Engineer: The target is chorismate mutase from Euryarchaeota: MSLDAVRNGIQEIDEQIIDLVAERQRLAARIARLKQENGLPIRDDEQRKVVLDRVFTHAVESRIDPVAVRKIFEILIEMNEERQRECTGDGNLP

The starting minibinder is: SEELDEAERAVREDIERVREQYERVSALIEEIYAEGLGSEESAREARRLLRQSHEDDMRRFDELLRRLAELRQ

Folding the sequences together gives this model.
Amino acid sequence: MSLDAVRNGIQEIDEQIIDLVAERQRLAARIARLKQENGLPIRDDEQRKVVLDRVFTHAVESRIDPVAVRKIFEILIEMNEERQRECTGDGNLP
Amino acid sequence: SEELDEAERAVREDIERVREQYERVSALIEEIYAEGLGSEESAREARRLLRQSHEDDMRRFDELLRRLAELRQ
Repeated sequence: MSLDAVRNGIQEIDEQIIDLVAERQRLAARIARLKQENGLPIRDDEQRKVVLDRVFTHAVESRIDPVAVRKIFEILIEMNEERQRECTGDGNLP
Repeated sequence: SEELDEAERAVREDIERVREQYERVSALIEEIYAEGLGSEESAREARRLLRQSHEDDMRRFDELLRRLAELRQ
């Protein structure tokens, strides 16, 4: 397998990662709207902890640096919170 | 009561499952960093995060067992 073929494979994976991040953000926005419609508190520090612990464990089981993966998901959660502030004011989504 | 006995057995089974997971995940963490797949600083943080999560789990289980003991009295 050539170096170019490997680089193309990585590029395709990167595009899939971006698509999944976008889908994750749409689902997080849907959760925020459901919480607002049902009068539920939007901020959920316990759910944030559950998500970060779960992705940490999954990263370990996948044999990748779990601290790095956890940082990635902290950013993904922050992106959801930023979108939440634009729509509702409080942002702490799983 | 039979219901309380079953509830306690379920909690103790969960405790054992969580202990086994902690041991397995801890061993994988050591393998990852021994293979150079992360920094020494990252290794220390990974160990700290896993230990903290495990201690939180054990405190939650201890509270559940305490509540079941109160119901028996």

Analyst: Every structure and binding change here is computed by a model, and none is measured.

Engineer: In the binder, loop residue L37 grazes target R63 and D65, while L65 in helix 2 has no lasting contact. Does L37G+L65Y make it a weaker binder?

Analyst: No, predicted binding is about the same, so the starting design remains the baseline. G37 only brushes D65, Y65 stays off the target, and binder S42 loses its hydrogen bond to D65. The leucine at 37 probably contributes little.

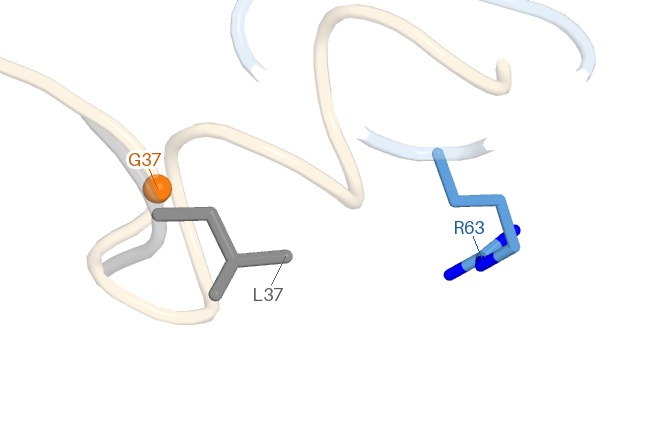
L37G beside target R63, with the old side chain gray, the new one orange and target residues blue. Throughout, dashed lines are the polar contacts of just the one model drawn; only those that persist from model to model count as bonds in the text.

Engineer: Binder Y33 in helix 1 hydrogen-bonds to target D65 and rests on P66; L49 in helix 2 lies against target F56 and R70. What does Y33L+L49M do to binding?

Analyst: Nothing, by the prediction, so neither is kept. L33 falls out of contact, while M49 touches F56 and V67, and binder S53 gains a hydrogen bond to target K49. The tyrosine looks dispensable, and methionine may be a fair hydrophobic substitute for leucine.

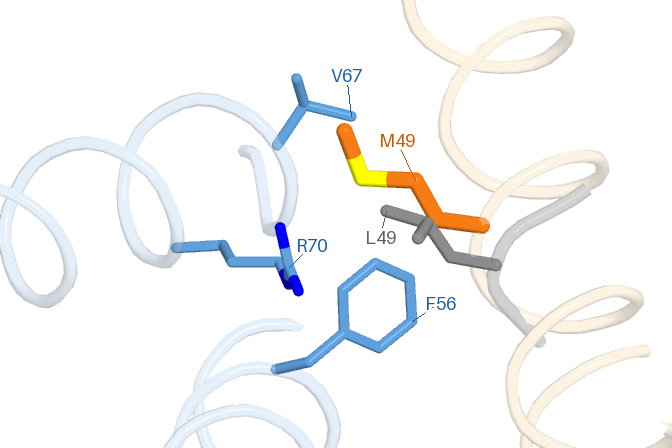
L49M with target F56, V67 and R70.

Engineer: Should D14A+L37Y go into affinity maturation? Binder D14 in helix 1 has no regular partner, and L37 only skims target R63 and D65.

Analyst: Yes, it boosts predicted binding and becomes the baseline. Y37 lies against R63, and binder S53 and R60 pick up contacts with target K49. An aromatic ring offers arginine a broad, flat surface, which is a plausible cause, though A14, still off the interface, arrives with it.

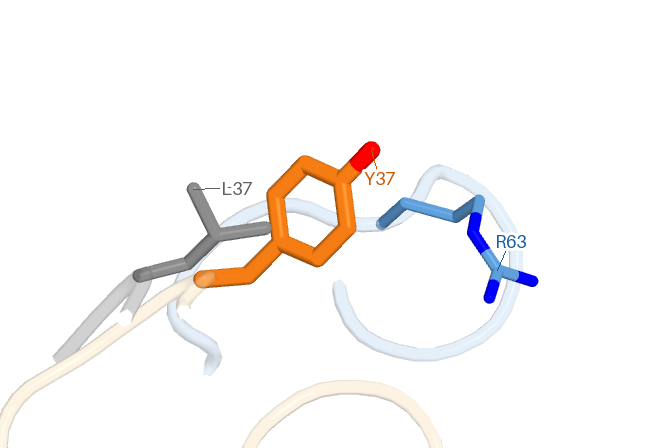
L37Y with target R63.

Engineer: Binder I32 in helix 1 nestles against target V60, R63 and P66. Does I32N weaken or strengthen the grip?

Analyst: It strengthens the modelled grip and joins the baseline. N32 still touches R63 and now hydrogen-bonds to the backbone of V60, while binder L49 reaches target V67. The gain comes despite binder E31 losing its salt bridge to R63 and Y33 losing its hold on D65 and P66. Near the end of a helix, backbone carbonyls often lack partners, and the asparagine amide may satisfy one as isoleucine cannot.

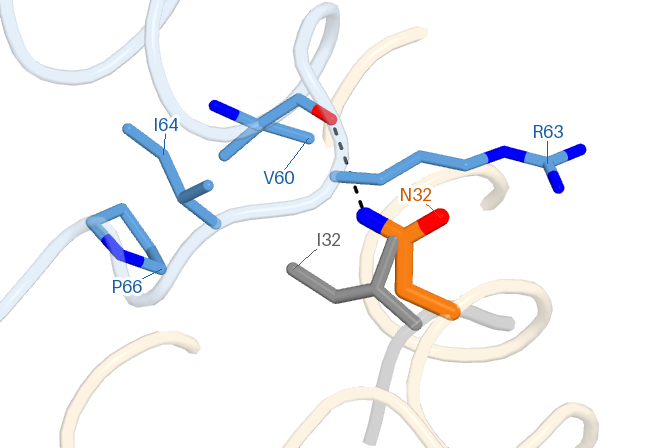
I32N with target V60, R63, I64 and P66.

Engineer: Neither binder E20 in helix 1 nor G38 in the loop has a steady contact. Is E20A+G38I worse at binding than the baseline?

Analyst: No, it is predicted to be better, and both mutations carry forward. I38 settles against target D65, while A20 remains away from the target. Adding a side chain where glycine has none probably extends the interface, but the two effects cannot be separated.

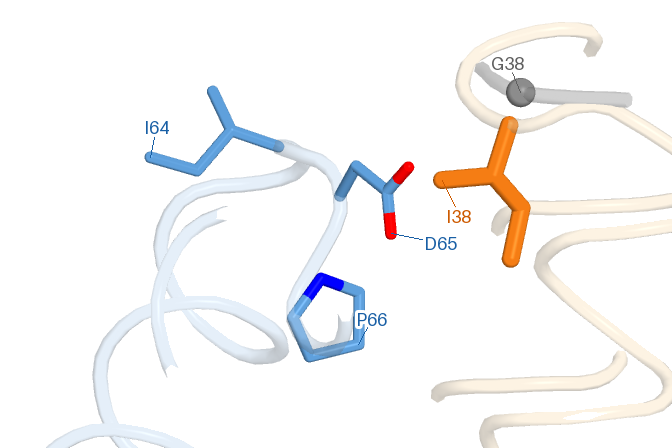
G38I with target I64, D65 and P66.

Engineer: In helix 1, binder R24 forms a salt bridge with target E61, and E35 forms one with R63. Does R24L+E35A weaken binding?

Analyst: Yes, the prediction is weaker, so the baseline stands. Neither new residue keeps a contact. Losing the charge pairing is the likely cost, though this mutant cannot show which position matters more.

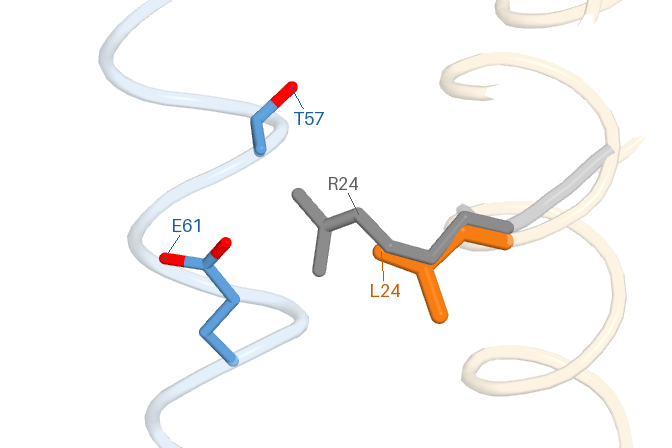
R24L with target T57 and E61.

Engineer: Binder S53 in helix 2 hydrogen-bonds to target K49 and D53. What is the consequence of S53K?

Analyst: Decline, in the model, and it is dropped. The lysine touches D53 without forming a salt bridge, the serine's hydrogen bonds vanish, and binder D57 loses its salt bridge to K49. A long, positive side chain probably disturbs a polar network that a small hydroxyl suits.

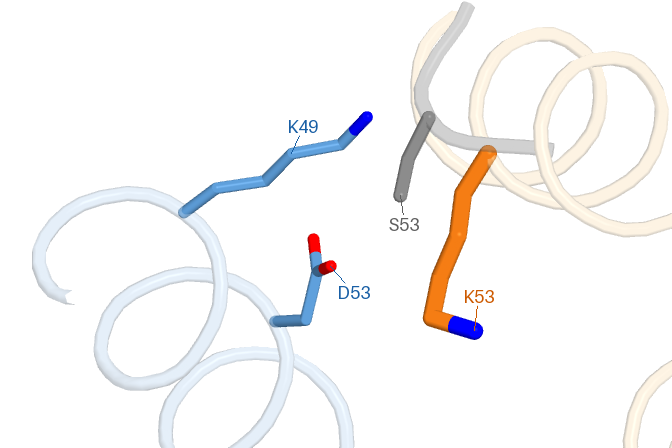
S53K with target K49 and D53.

Engineer: Should R24Y go into maturation, given that binder R24 pairs with target E61?

Analyst: It is optional; computed binding seems unaffected, and the baseline keeps arginine. Y24 hydrogen-bonds to E61, binder V25 shifts from target V60 to F56 and T57, and binder E35 loses its bridge to R63. A neutral hydrogen-bond donor may be enough for E61.

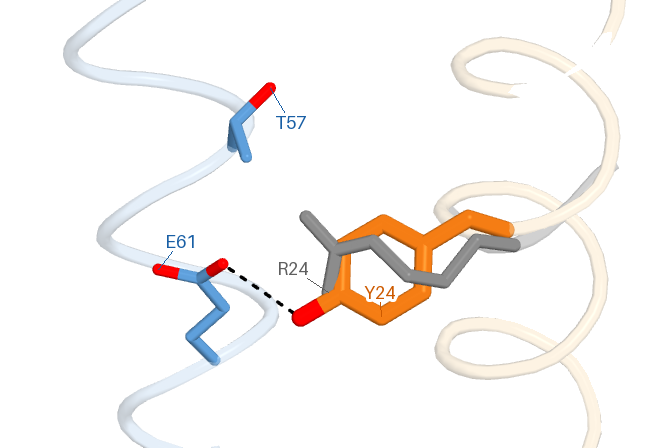
R24Y with target T57 and E61.

Engineer: Does E35L, at the binder glutamate that bridges to target R63, weaken or strengthen the grip?

Analyst: Neither; the predicted grip is essentially unchanged, and E35 stays. L35 hardly reaches R63, but binder E31 resumes its salt bridge there, apparently compensating. That hints that R24L drives the decline in R24L+E35A, although alanine and leucine need not behave alike.

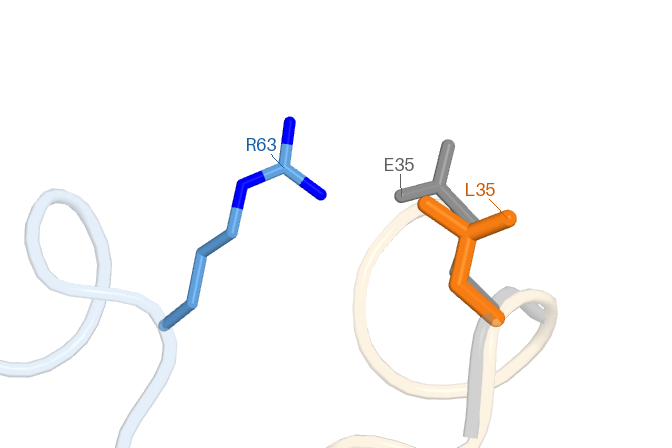
E35L with target R63.

Engineer: Binder E45 in helix 2 leans on target V67. Is E45N worse than the baseline?

Analyst: Yes, far worse in the prediction, so it is discarded. N45 scarcely meets V67. Binder L49 gains target R70, but I38 leaves D65, A46 leaves F56, and S53 loses its backbone hydrogen bond to K49. Glutamate's longer carbon stem probably covers the valine better, and asparagine's lower helix propensity could contribute to the wider disruption.

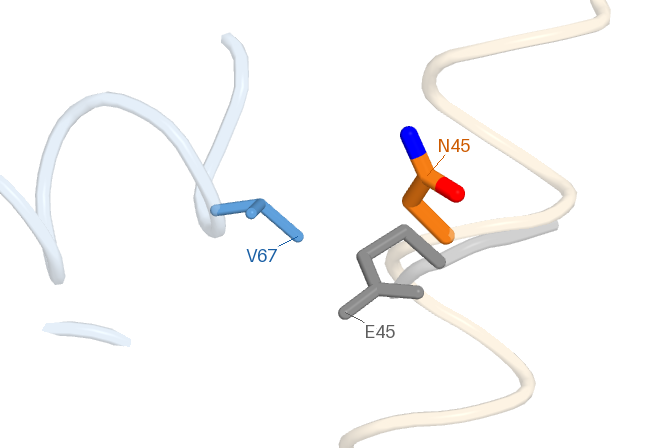
E45N with target V67.

Engineer: Binder L28 in helix 1 sits on target V60. D57 in helix 2 forms a salt bridge with target K49, close to the like-charged D53. Does L28I+D57Y make a weaker binder?

Analyst: Yes, much weaker as modelled, and neither is kept. I28 still touches V60 and Y57 hydrogen-bonds to D53, but the salt bridge is gone, as is binder S53's backbone bond to K49. Serving K49 may matter more than relieving repulsion, though isoleucine's different branching could also hurt.

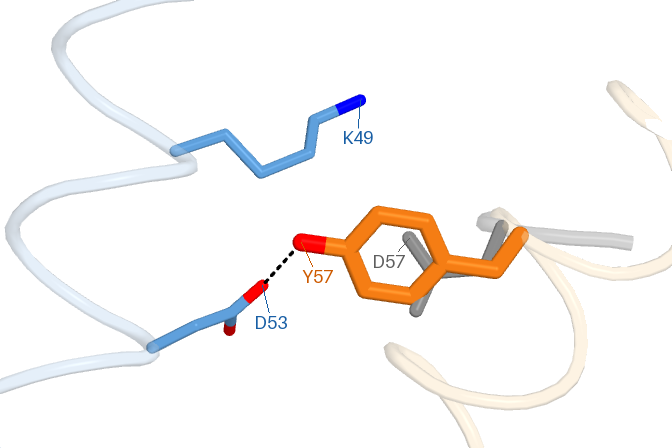
D57Y with target K49 and D53.

Engineer: Binder I29 in helix 1 covers target F56 and V60, and E35 pairs with R63. How would you sum up I29K+E35R?

Analyst: Decline, as computed, so the baseline holds. K29 retains V60 but loses F56, and R35 puts positive charge beside R63. New contacts from binder V25 to T57 and L49 to R70 do not make up for it. Poorer hydrophobic coverage and charge repulsion are both plausible causes.

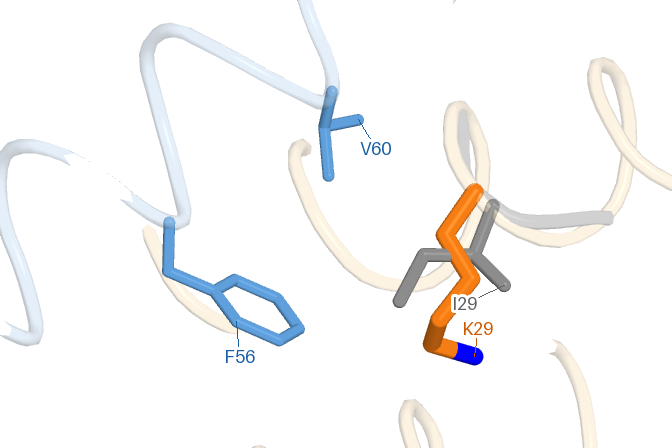
I29K with target F56 and V60.

Engineer: In helix 2, binder L49 touches target F56 and V67, and R60 forms a salt bridge with target E46. Should L49N+R60V go into maturation?

Analyst: No, it seems to undermine predicted binding severely. N49 keeps only F56, the new valine makes no lasting contact, and binder A46 comes off F56. A short, polar amide likely suits this greasy patch less than leucine or methionine, though the lost salt bridge confounds the comparison.

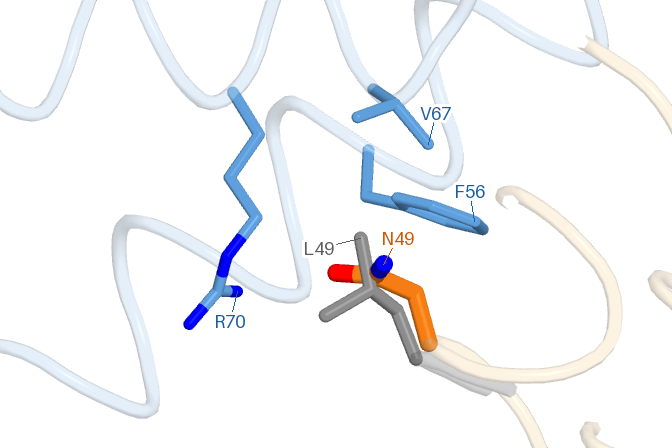
L49N with target F56, V67 and R70.

Engineer: Binder N32 hydrogen-bonds to the target V60 backbone and touches R63, while R60 pairs with target E46. Does N32L+R60D weaken or strengthen the grip?

Analyst: It weakens the expected grip and is set aside. L32 touches V60 and R63 without the hydrogen bond, and D60 has no partner. Binder V25 and I29 also slip off V60, and S53 loses its backbone bond to K49, although E31 regains R63. This fits the earlier preference for asparagine over isoleucine, but R60D may share the blame.

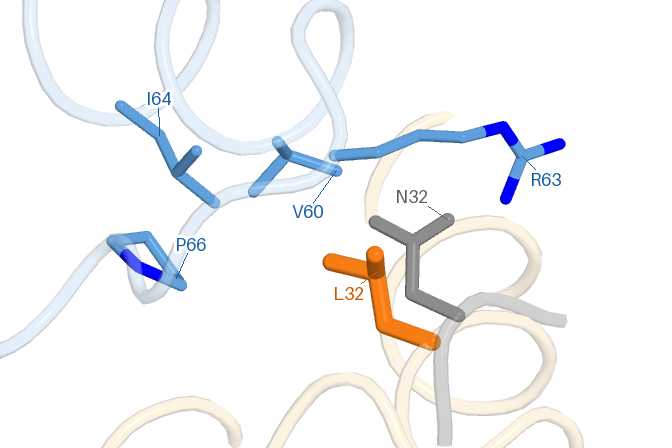
N32L with target V60, R63, I64 and P66.

Engineer: Binder S42 in helix 2 hydrogen-bonds to target D65, and S53 to target K49 and D53. Is S42R+S53D worse than the baseline?

Analyst: Yes, it is predicted to be worse, so both serines stay. R42 forms a salt bridge with D65 but approaches target K71; the new aspartate bridges to K49 but sits near target D53. Binder A46 also moves from F56 to P66. Each attraction brings a repulsion, which may explain why neutral serines do better.

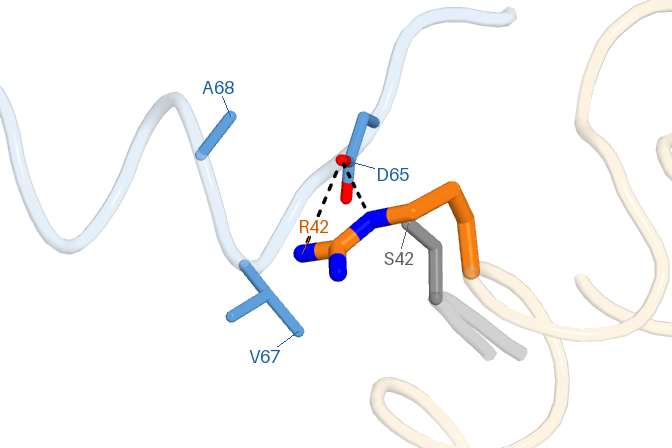
S42R with target D65, V67 and A68.

Engineer: Binder A46 in helix 2 rests on target F56, and R60 bridges to target E46. Does A46E+R60D weaken binding?

Analyst: Yes, the prediction is far weaker, and it is rejected. The model cannot place this binder with confidence, so there are no reliable contacts to explain the result. A larger, charged residue may not fit against F56, but that is a guess, and R60D is present too.

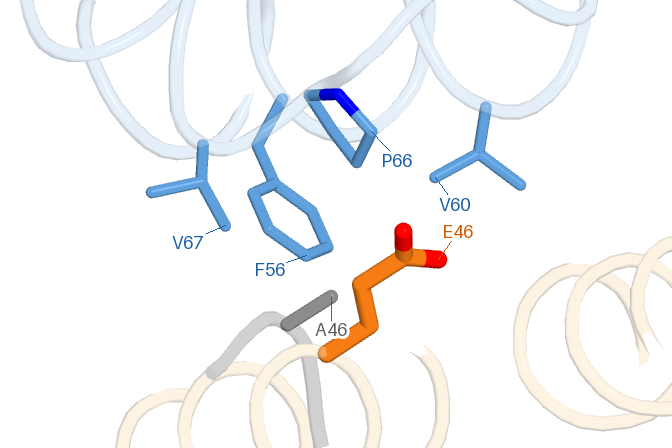
A46E with target F56, V60, P66 and V67.

Engineer: Binder Y37 lies against target R63, and R60 pairs with target E46. What changes in binding with Y37F+R60E?

Analyst: Nothing appreciable is predicted, so the baseline is unchanged. F37 keeps the R63 contact, suggesting that the ring matters more than the hydroxyl. E60 has no partner, and binder S53 loses its backbone bond to K49. The R60 salt bridge thus looks expendable, which casts suspicion on L49N, N32L and A46E in the earlier pairs without isolating them.

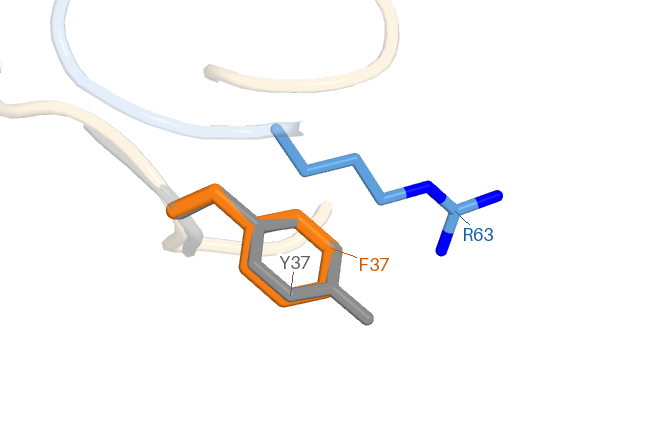
Y37F with target R63.

Engineer: Which design is best overall?

Analyst: The one carrying D14A+E20A+I32N+L37Y+G38I, with a confidently modelled interface and far better predicted binding than the start: SEELDEAERAVREAIERVRAQYERVSALIEENYAEGYISEESAREARRLLRQSHEDDMRRFDELLRRLAELRQ

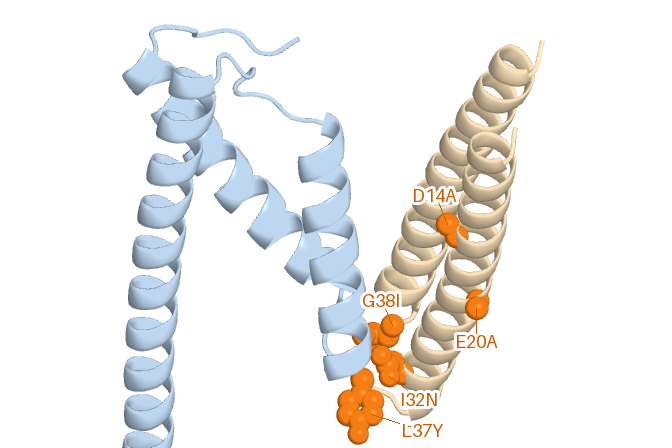
The final complex, with the target pale blue, the binder pale orange and side chains that differ from the start as orange spheres.

Engineer: What does this target want from a binder?

Analyst: The predictions favor hydrophobic coverage of target F56, V60 and V67, supplied by binder V25, L28, I29, A46, L49 and L50, plus the stem of E45. Around the target's R63–D65 loop, they favor asparagine at binder position 32 for the V60 backbone, and probably an aromatic ring at 37 and isoleucine at 38.

At the polar edges, they favor a hydrogen-bond donor at binder 24 for target E61, serine at 42 for D65, and serine at 53 with aspartate at 57 for K49. The salt bridges from binder E35 and R60 appear replaceable. They disfavor shortening E45 to asparagine and putting lysine at 53. Less certainly, since the evidence comes from paired mutations, they disfavor polar or charged replacements at 29, 46 and 49, and new charges beside like-charged target residues.